The target is an HU family DNA-binding protein from Gammaproteobacteria: MTNNTFNKSDLSEKISGSLNLSSSLTSDYLAQLCGVLASSIALKNRAEFRDFGSFVKKTIRPRKFINPKTKNVSFLGETHTILFSPSKNLLDD

The starting design is a 73-residue minibinder: SEEEELAILAGPIVEPIFEYIVEAVEKGKLSEKKARKKIKKSADSMLEFLEKNGMYEKSKSFKKAFEKMLNYQ

Predicted structure:
Amino acid sequence: MTNNTFNKSDLSEKISGSLNLSSSLTSDYLAQLCGVLASSIALKNRAEFRDFGSFVKKTIRPRKFINPKTKNVSFLGETHTILFSPSKNLLDD
Amino acid sequence: SEEEELAILAGPIVEPIFEYIVEAVEKGKLSEKKARKKIKKSADSMLEFLEKNGMYEKSKSFKKAFEKMLNYQ
Repeated sequence: MTNNTFNKSDLSEKISGSLNLSSSLTSDYLAQLCGVLASSIALKNRAEFRDFGSFVKKTIRPRKFINPKTKNVSFLGETHTILFSPSKNLLDD
Repeated sequence: SEEEELAILAGPIVEPIFEYIVEAVEKGKLSEKKARKKIKKSADSMLEFLEKNGMYEKSKSFKKAFEKMLNYQ
């Protein structure tokens, strides 16, 4: 079985227990949420969601890297990271 | 694929957000109703973005999953 992209079981159970929701439906929602975020920043590099936050895809160029301990040379291909900034409305109590 | 890699990266970012909301509810700092409202507002914002950018199939799927989860509206 392919590993999930998000560890949903523990979180889904916490959400369903605290918010009186179905655990399985919550898990489905979280999977869709992650997919939406991924597709949005793949398309736009920067996605801003009012009342949630902004997500920025940052692409790091391929680089030559020399391990300082072993002196081995490695080629690091293109890599990605995500920068997230939550909205104030999301975090306010 | 790039989308699969980004989805993997998104999980650890999303998890603390929802854990924060859950903890606030458990500590009595946020009502269950208010927490559901925050989740609904965030989902509505994401749906707006998806539709503005022509991502209609994603919008449809996301909306269906969200409404099934919050079928209390």

The binder's three helices cover a largely hydrophobic site, formed by the target's helical Leu11, Ile15, Tyr29, Leu33 and Val36 and its strand residues Phe49, Phe52, Ile82 and Phe84. All structures and binding effects here are computed, not measured, and may be mistaken.

Each variant is made from, and compared with, the template: the best design so far, initially the starting one. Mutated residues belong to the binder, and the residues they touch belong to the target.

## Leu6 and Phe18

Leu6 rests against Ala38, Ile41, Ala42, Lys57 and Ile82, and Phe18 against Leu11, Ile15, Tyr29, Leu30 and Leu33. What does L6K/F18A do?

The variant is expected to be a weaker binder. Lys6 finds no lasting partner, and Ala18 only grazes Phe6 and Leu11. Lost hydrophobic packing at either position could be responsible.

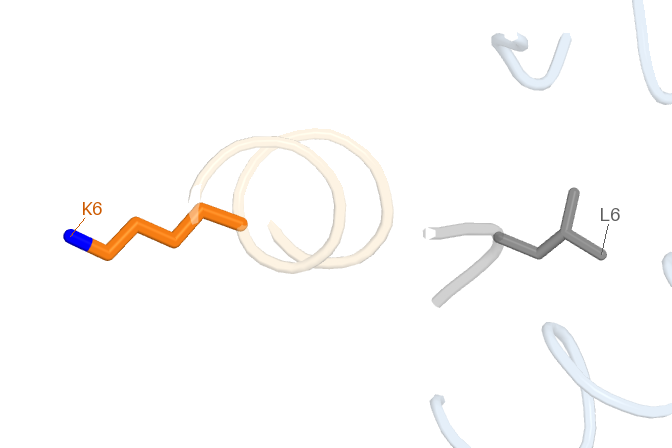
L6K, with the old binder overlaid on the new pose and no target residue near enough to draw; close-ups show old side chains gray, new ones orange and target residues blue. These views use one predicted model apiece and draw its polar contacts as dashes; the text follows the consensus of the predictions, so the two can differ.

## Phe18 and Phe66

Phe18 fills that five-residue patch, while Phe66 leans on Tyr29. How does F18L/F66V fare?

Predicted binding is about the same. Leu18 retains Leu11 and Ile15, and Val66 still meets Tyr29, so smaller hydrophobic groups may suffice.

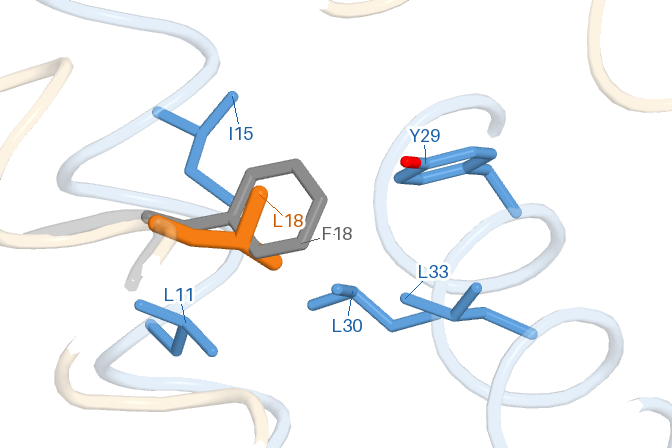
F18L beside target Leu11, Ile15, Tyr29, Leu30 and Leu33.

## Ala7 and Tyr20

Ala7 brushes Cys34 and Ala38; Tyr20 hydrogen-bonds to Asp93 and the Leu91 backbone. What follows from A7K/Y20M?

By the model, binding is about as likely as before. Met20 loses both bonds, while Lys7 lies against Cys34 and Gly35, and the binder's Lys34 pairs with target Asp93. Gains may offset losses.

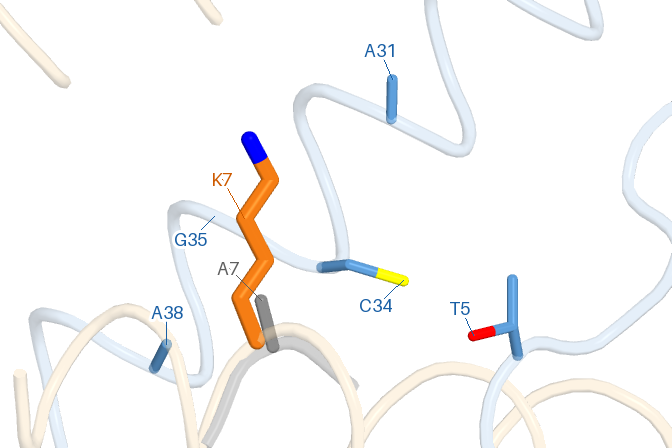
A7K near target Cys34, Gly35 and Ala38.

## Pro12 and Ser45

Pro12 grazes Phe6. Ser45 sits against Phe49 and Arg50, hydrogen-bonding to the latter's backbone. What happens with P12L/S45W?

This variant is less likely to bind, by the model. Leu12 makes only glancing contact, and Trp45 touches Arg50 without the hydrogen bond. A bulky ring may fit poorly against this backbone, though P12L could also contribute.

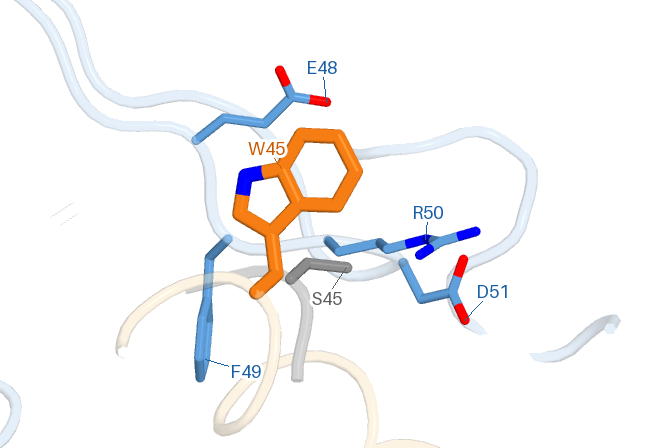
S45W with target Glu48, Phe49, Arg50 and Asp51.

## Ile8 and Leu9

Ile8 has no steady partner, and Leu9 touches Ile82. Does I8L/L9H change anything?

Expected binding strength holds level. Leu8 stays unengaged, while His9 keeps Ile82 and hydrogen-bonds to Thr81 and the His80 backbone. The new bonds may merely repay the cost of taking a polar group out of water.

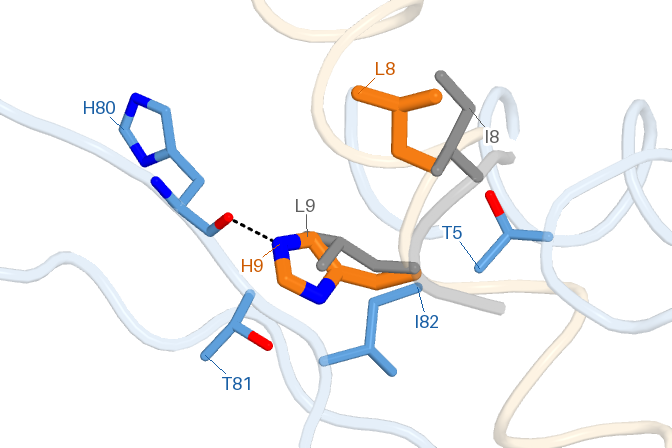
I8L/L9H near target His80, Thr81 and Ile82.

## Glu15 and Lys41

Glu15 lies against Phe6 and Leu11, and Lys41 just reaches Arg50 and Asp51. Where does E15L/K41N lead?

The model sees little difference. Leu15 keeps both partners and Asn41 settles against Asp51. Glutamate's charge seems unnecessary beside these hydrophobic residues.

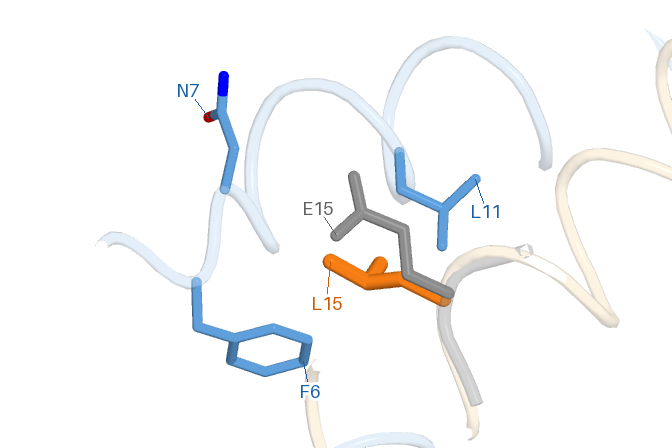
E15L beside target Phe6, Asn7 and Leu11.

## Leu9 and Ile17

Leu9 contacts Ile82, while Ile17 nestles among Phe52, Phe84 and Leu90. What comes of L9M/I17V?

The variant is expected to bind about as well as the template. The longer Met9 adds His80 and Thr81, and the shorter Val17 gives up Phe52, plausibly an even trade.

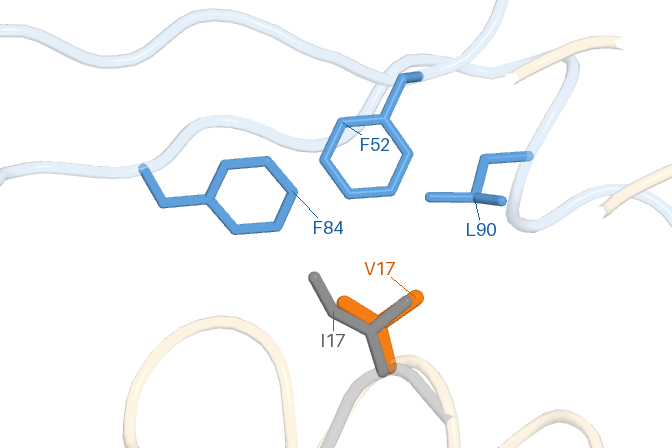
I17V with target Phe52, Phe84 and Leu90.

## Glu5 and Ala43

Glu5 scarcely touches His80, and Ala43 scarcely touches Tyr29. How does E5A/A43W turn out?

It is expected to be a far weaker binder. Neither new residue holds a target contact, so direct contacts explain little. Tryptophan may crowd its neighbors: the binder's Met46 loses target Phe52, and its Ile17 loses Leu90.

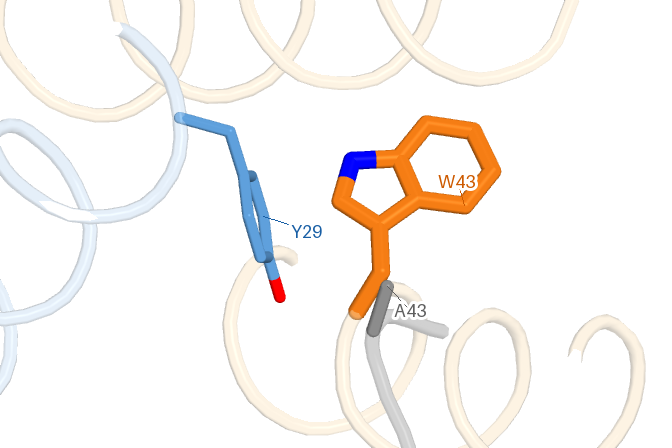
A43W and target Tyr29.

## Glu19 and Ala24

Glu19 brushes Leu11, and Ala24 has no regular partner. What is the effect of E19N/A24K?

The variant is expected to be a stronger binder and becomes the template. Lys24 forms a salt bridge with Asp93, while Asn19 lightly touches Leu11 and Lys14. Pairing with the target's acidic tail is a likely reason, although neither mutation is tried alone.

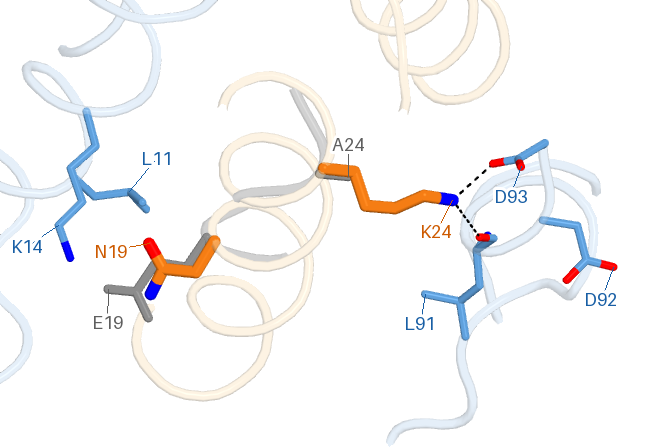
E19N/A24K with target Leu11, Lys14 and Asp93.

## Phe49 and Leu70

The binder's Phe49 meets the target's Ser40, Lys44, Ala47 and Phe49; Leu70 meets Leu21. What does F49H/L70M bring?

By the model, binding becomes less likely. His49 hydrogen-bonds to Ser40 but loses Lys44, and Met70 keeps Leu21. These modest shifts do not reveal which mutation is costly.

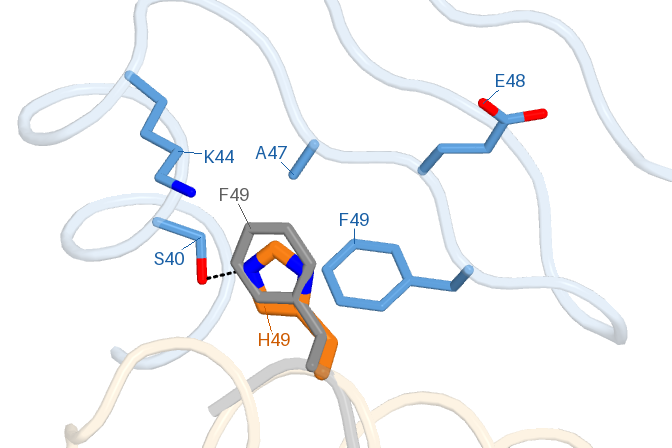
F49H among target Ser40, Lys44, Ala47 and Phe49.

## Glu2 and Lys41

Glu2 forms a salt bridge with Lys57 and touches His80, while Lys41 now rests on Asp51. Does E2K/K41R matter?

Predicted binding hardly moves. Lys2 loses both partners, and Arg41 stays on Asp51. The bridge may be worth little at the rim, where water competes for charges.

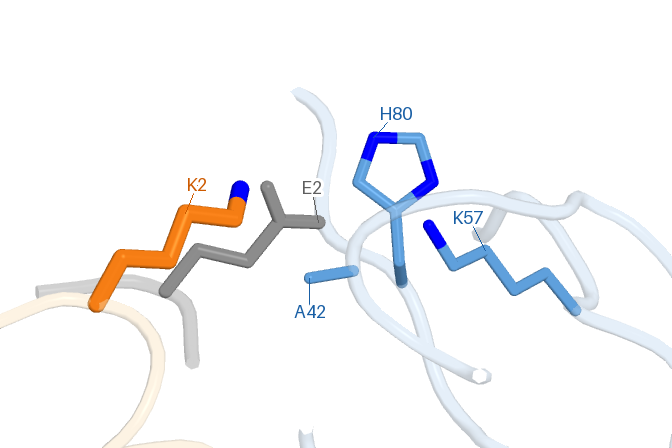
E2K near target Ala42, Lys57 and His80.

## Phe18 and Asn53

Phe18 covers Leu11, Ile15, Leu30 and Leu33, and Asn53 hydrogen-bonds to Lys44. How does the model judge F18L/N53D?

It expects a much weaker binder. Leu18 keeps only Leu11 and Ile15, while Asp53 makes a salt bridge with Lys44. Since F18L was tolerated earlier, suspicion falls on Asp53, whose charge may be costly to bury. The template and accompanying mutation differ, however, so this is uncertain.

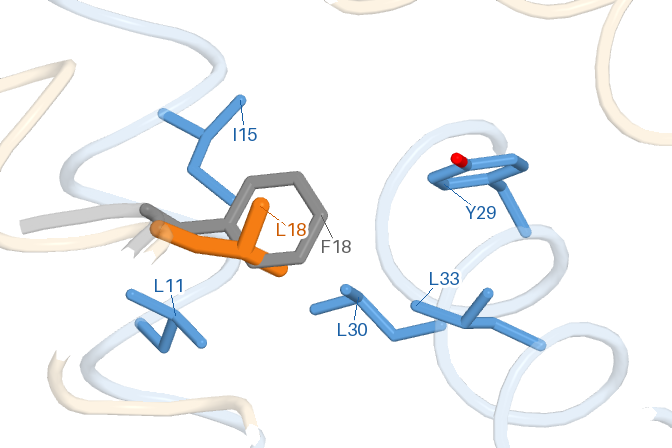
F18L with target Leu11, Ile15, Leu30 and Leu33.

## Glu5 and Val22

Glu5 now hydrogen-bonds to the His80 backbone, and Val22 presses on Lys14 and Ile15. What about E5D/V22P?

The variant is far less likely to bind, by the model. Both positions lose their contacts. Proline lacks the backbone hydrogen that holds a helix together and probably distorts the first one, though the shorter Asp5 may contribute.

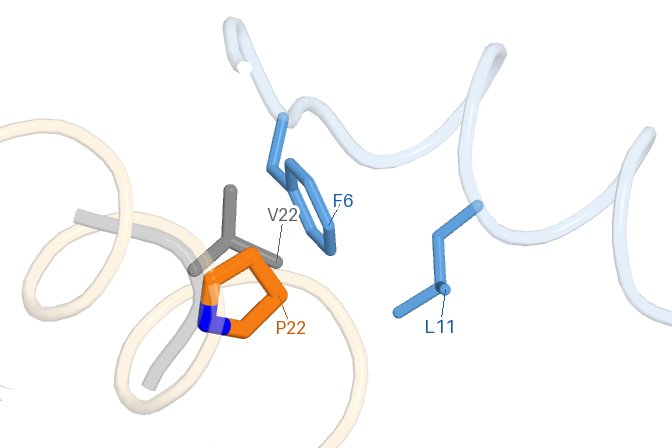
V22P, with the old binder overlaid on the new pose, and target Phe6 and Leu11.

## Phe49 and Phe66

The binder's Phe49 touches target Ser40, Lys44, Ala47 and Phe49, and its Phe66 touches Tyr29. What results from F49H/F66L?

Expected strength is essentially unchanged. His49 retains Ser40 and Phe49, and Leu66 retains Tyr29. Histidine can therefore be tolerated, hinting that L70M mattered earlier, unless F66L compensates here.

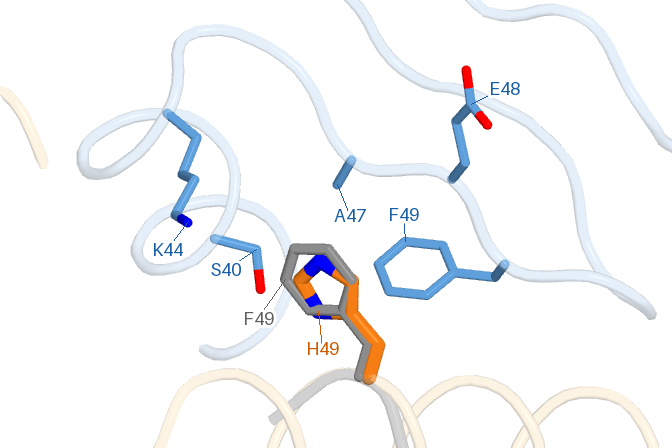
F49H beside target Ser40, Lys44, Ala47 and Phe49.

## Glu15 and Ala35

Glu15 lies on Phe6 and Leu11, and Ala35 on Leu19. How does E15D/A35E do?

Binding is much less likely, by the model, which cannot place the binder reliably, so the new contacts are unknown. Glu35 may push a charge against Leu19, and aspartate suits helices less well than glutamate.

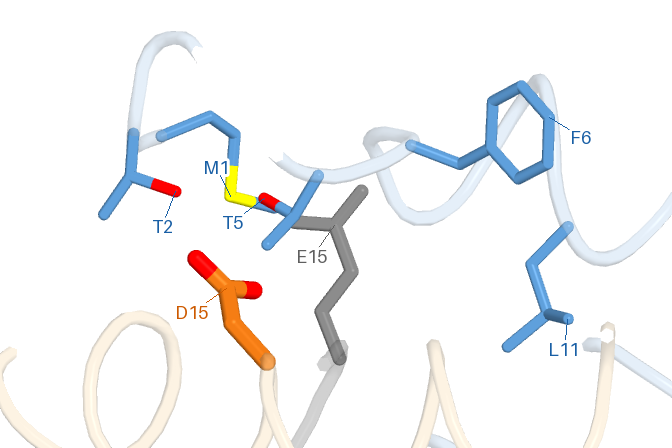
E15D with target Thr5, Phe6 and Leu11.

## Glu15 and Glu32

Glu15 contacts Phe6 and Leu11, while Glu32 contacts Leu19. What does E15A/E32K yield?

A stronger binder is expected, and this variant becomes the template. Ala15 keeps Phe6, and Lys32 only skims Ser18, Leu19 and Asn20. Elsewhere, the binder's Tyr20 and Lys38 gain hydrogen bonds to target Leu91 and Asn89. Removing acids from hydrophobic surroundings may help, but E15L/K41N brought no gain, and the credit cannot be divided.

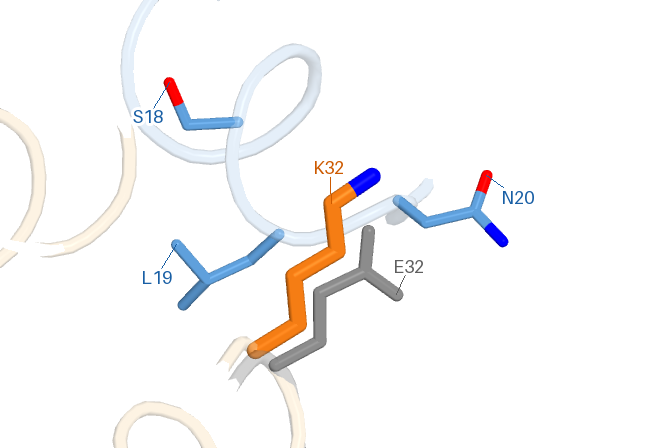
E32K near target Ser18, Leu19 and Asn20.

## Glu2 and Val22

Glu2 pairs with Lys57, and Val22 fits against Lys14, Ile15 and Ser18. What happens with E2K/V22L?

The variant is expected to bind more weakly. Lys2 loses the bridge, and Leu22 trades Ser18 for Leu19. Because E2K was tolerated alongside K41R, the larger leucine may be the poorer fit, though the templates differ.

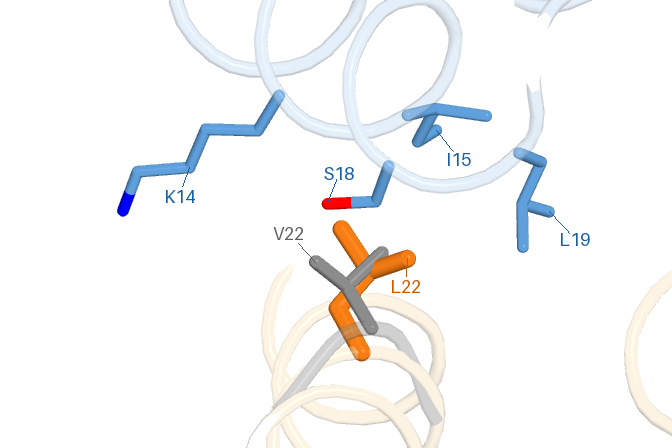
V22L with target Lys14, Ile15, Ser18 and Leu19.

## What the target asks of a binder

The best design carries E15A/E19N/A24K/E32K and is expected to be a far stronger binder than the start: SEEEELAILAGPIVAPIFNYIVEKVEKGKLSKKKARKKIKKSADSMLEFLEKNGMYEKSKSFKKAFEKMLNYQ

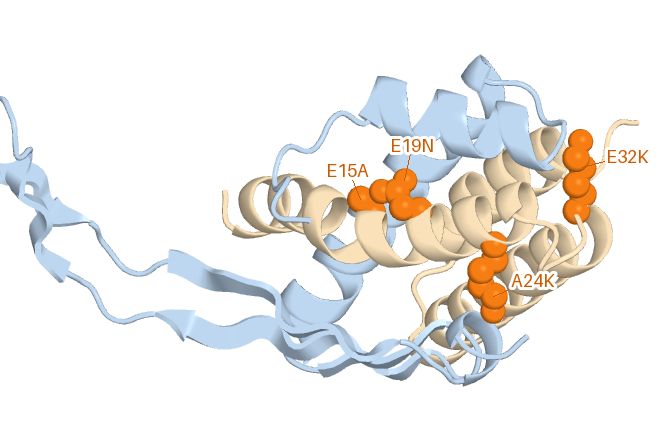
The final complex, with the target pale blue, the binder pale orange and side chains changed from the start as orange spheres.

The predictions favor hydrophobic side chains along the shared surface. Binder Leu6, Ile13 and Ile17 cover the target's Ile41, Ile82 and Phe84, while binder Phe18, Met46, Phe62 and Met69 cover the helical face around Tyr29 and Leu33. Of these, only 6, 17 and 18 were varied. Smaller hydrophobic residues can serve at binder positions 17, 18 and 66, and histidine at 9.

Around this core, the favored binder has Lys24 facing target Asp93, with Asn19, Ala15 and Lys32, all gained in pairs. It keeps small residues at 35, 43 and 45, valine at 22 and a neutral Asn53.

The predictions argue against stripping the packing at binder positions 6 and 18 together, tryptophan at 43 or 45, proline at 22, and new acids at 35 or 53, though each was tried with a second mutation. An added salt bridge or hydrogen bond does not by itself ensure better predicted binding.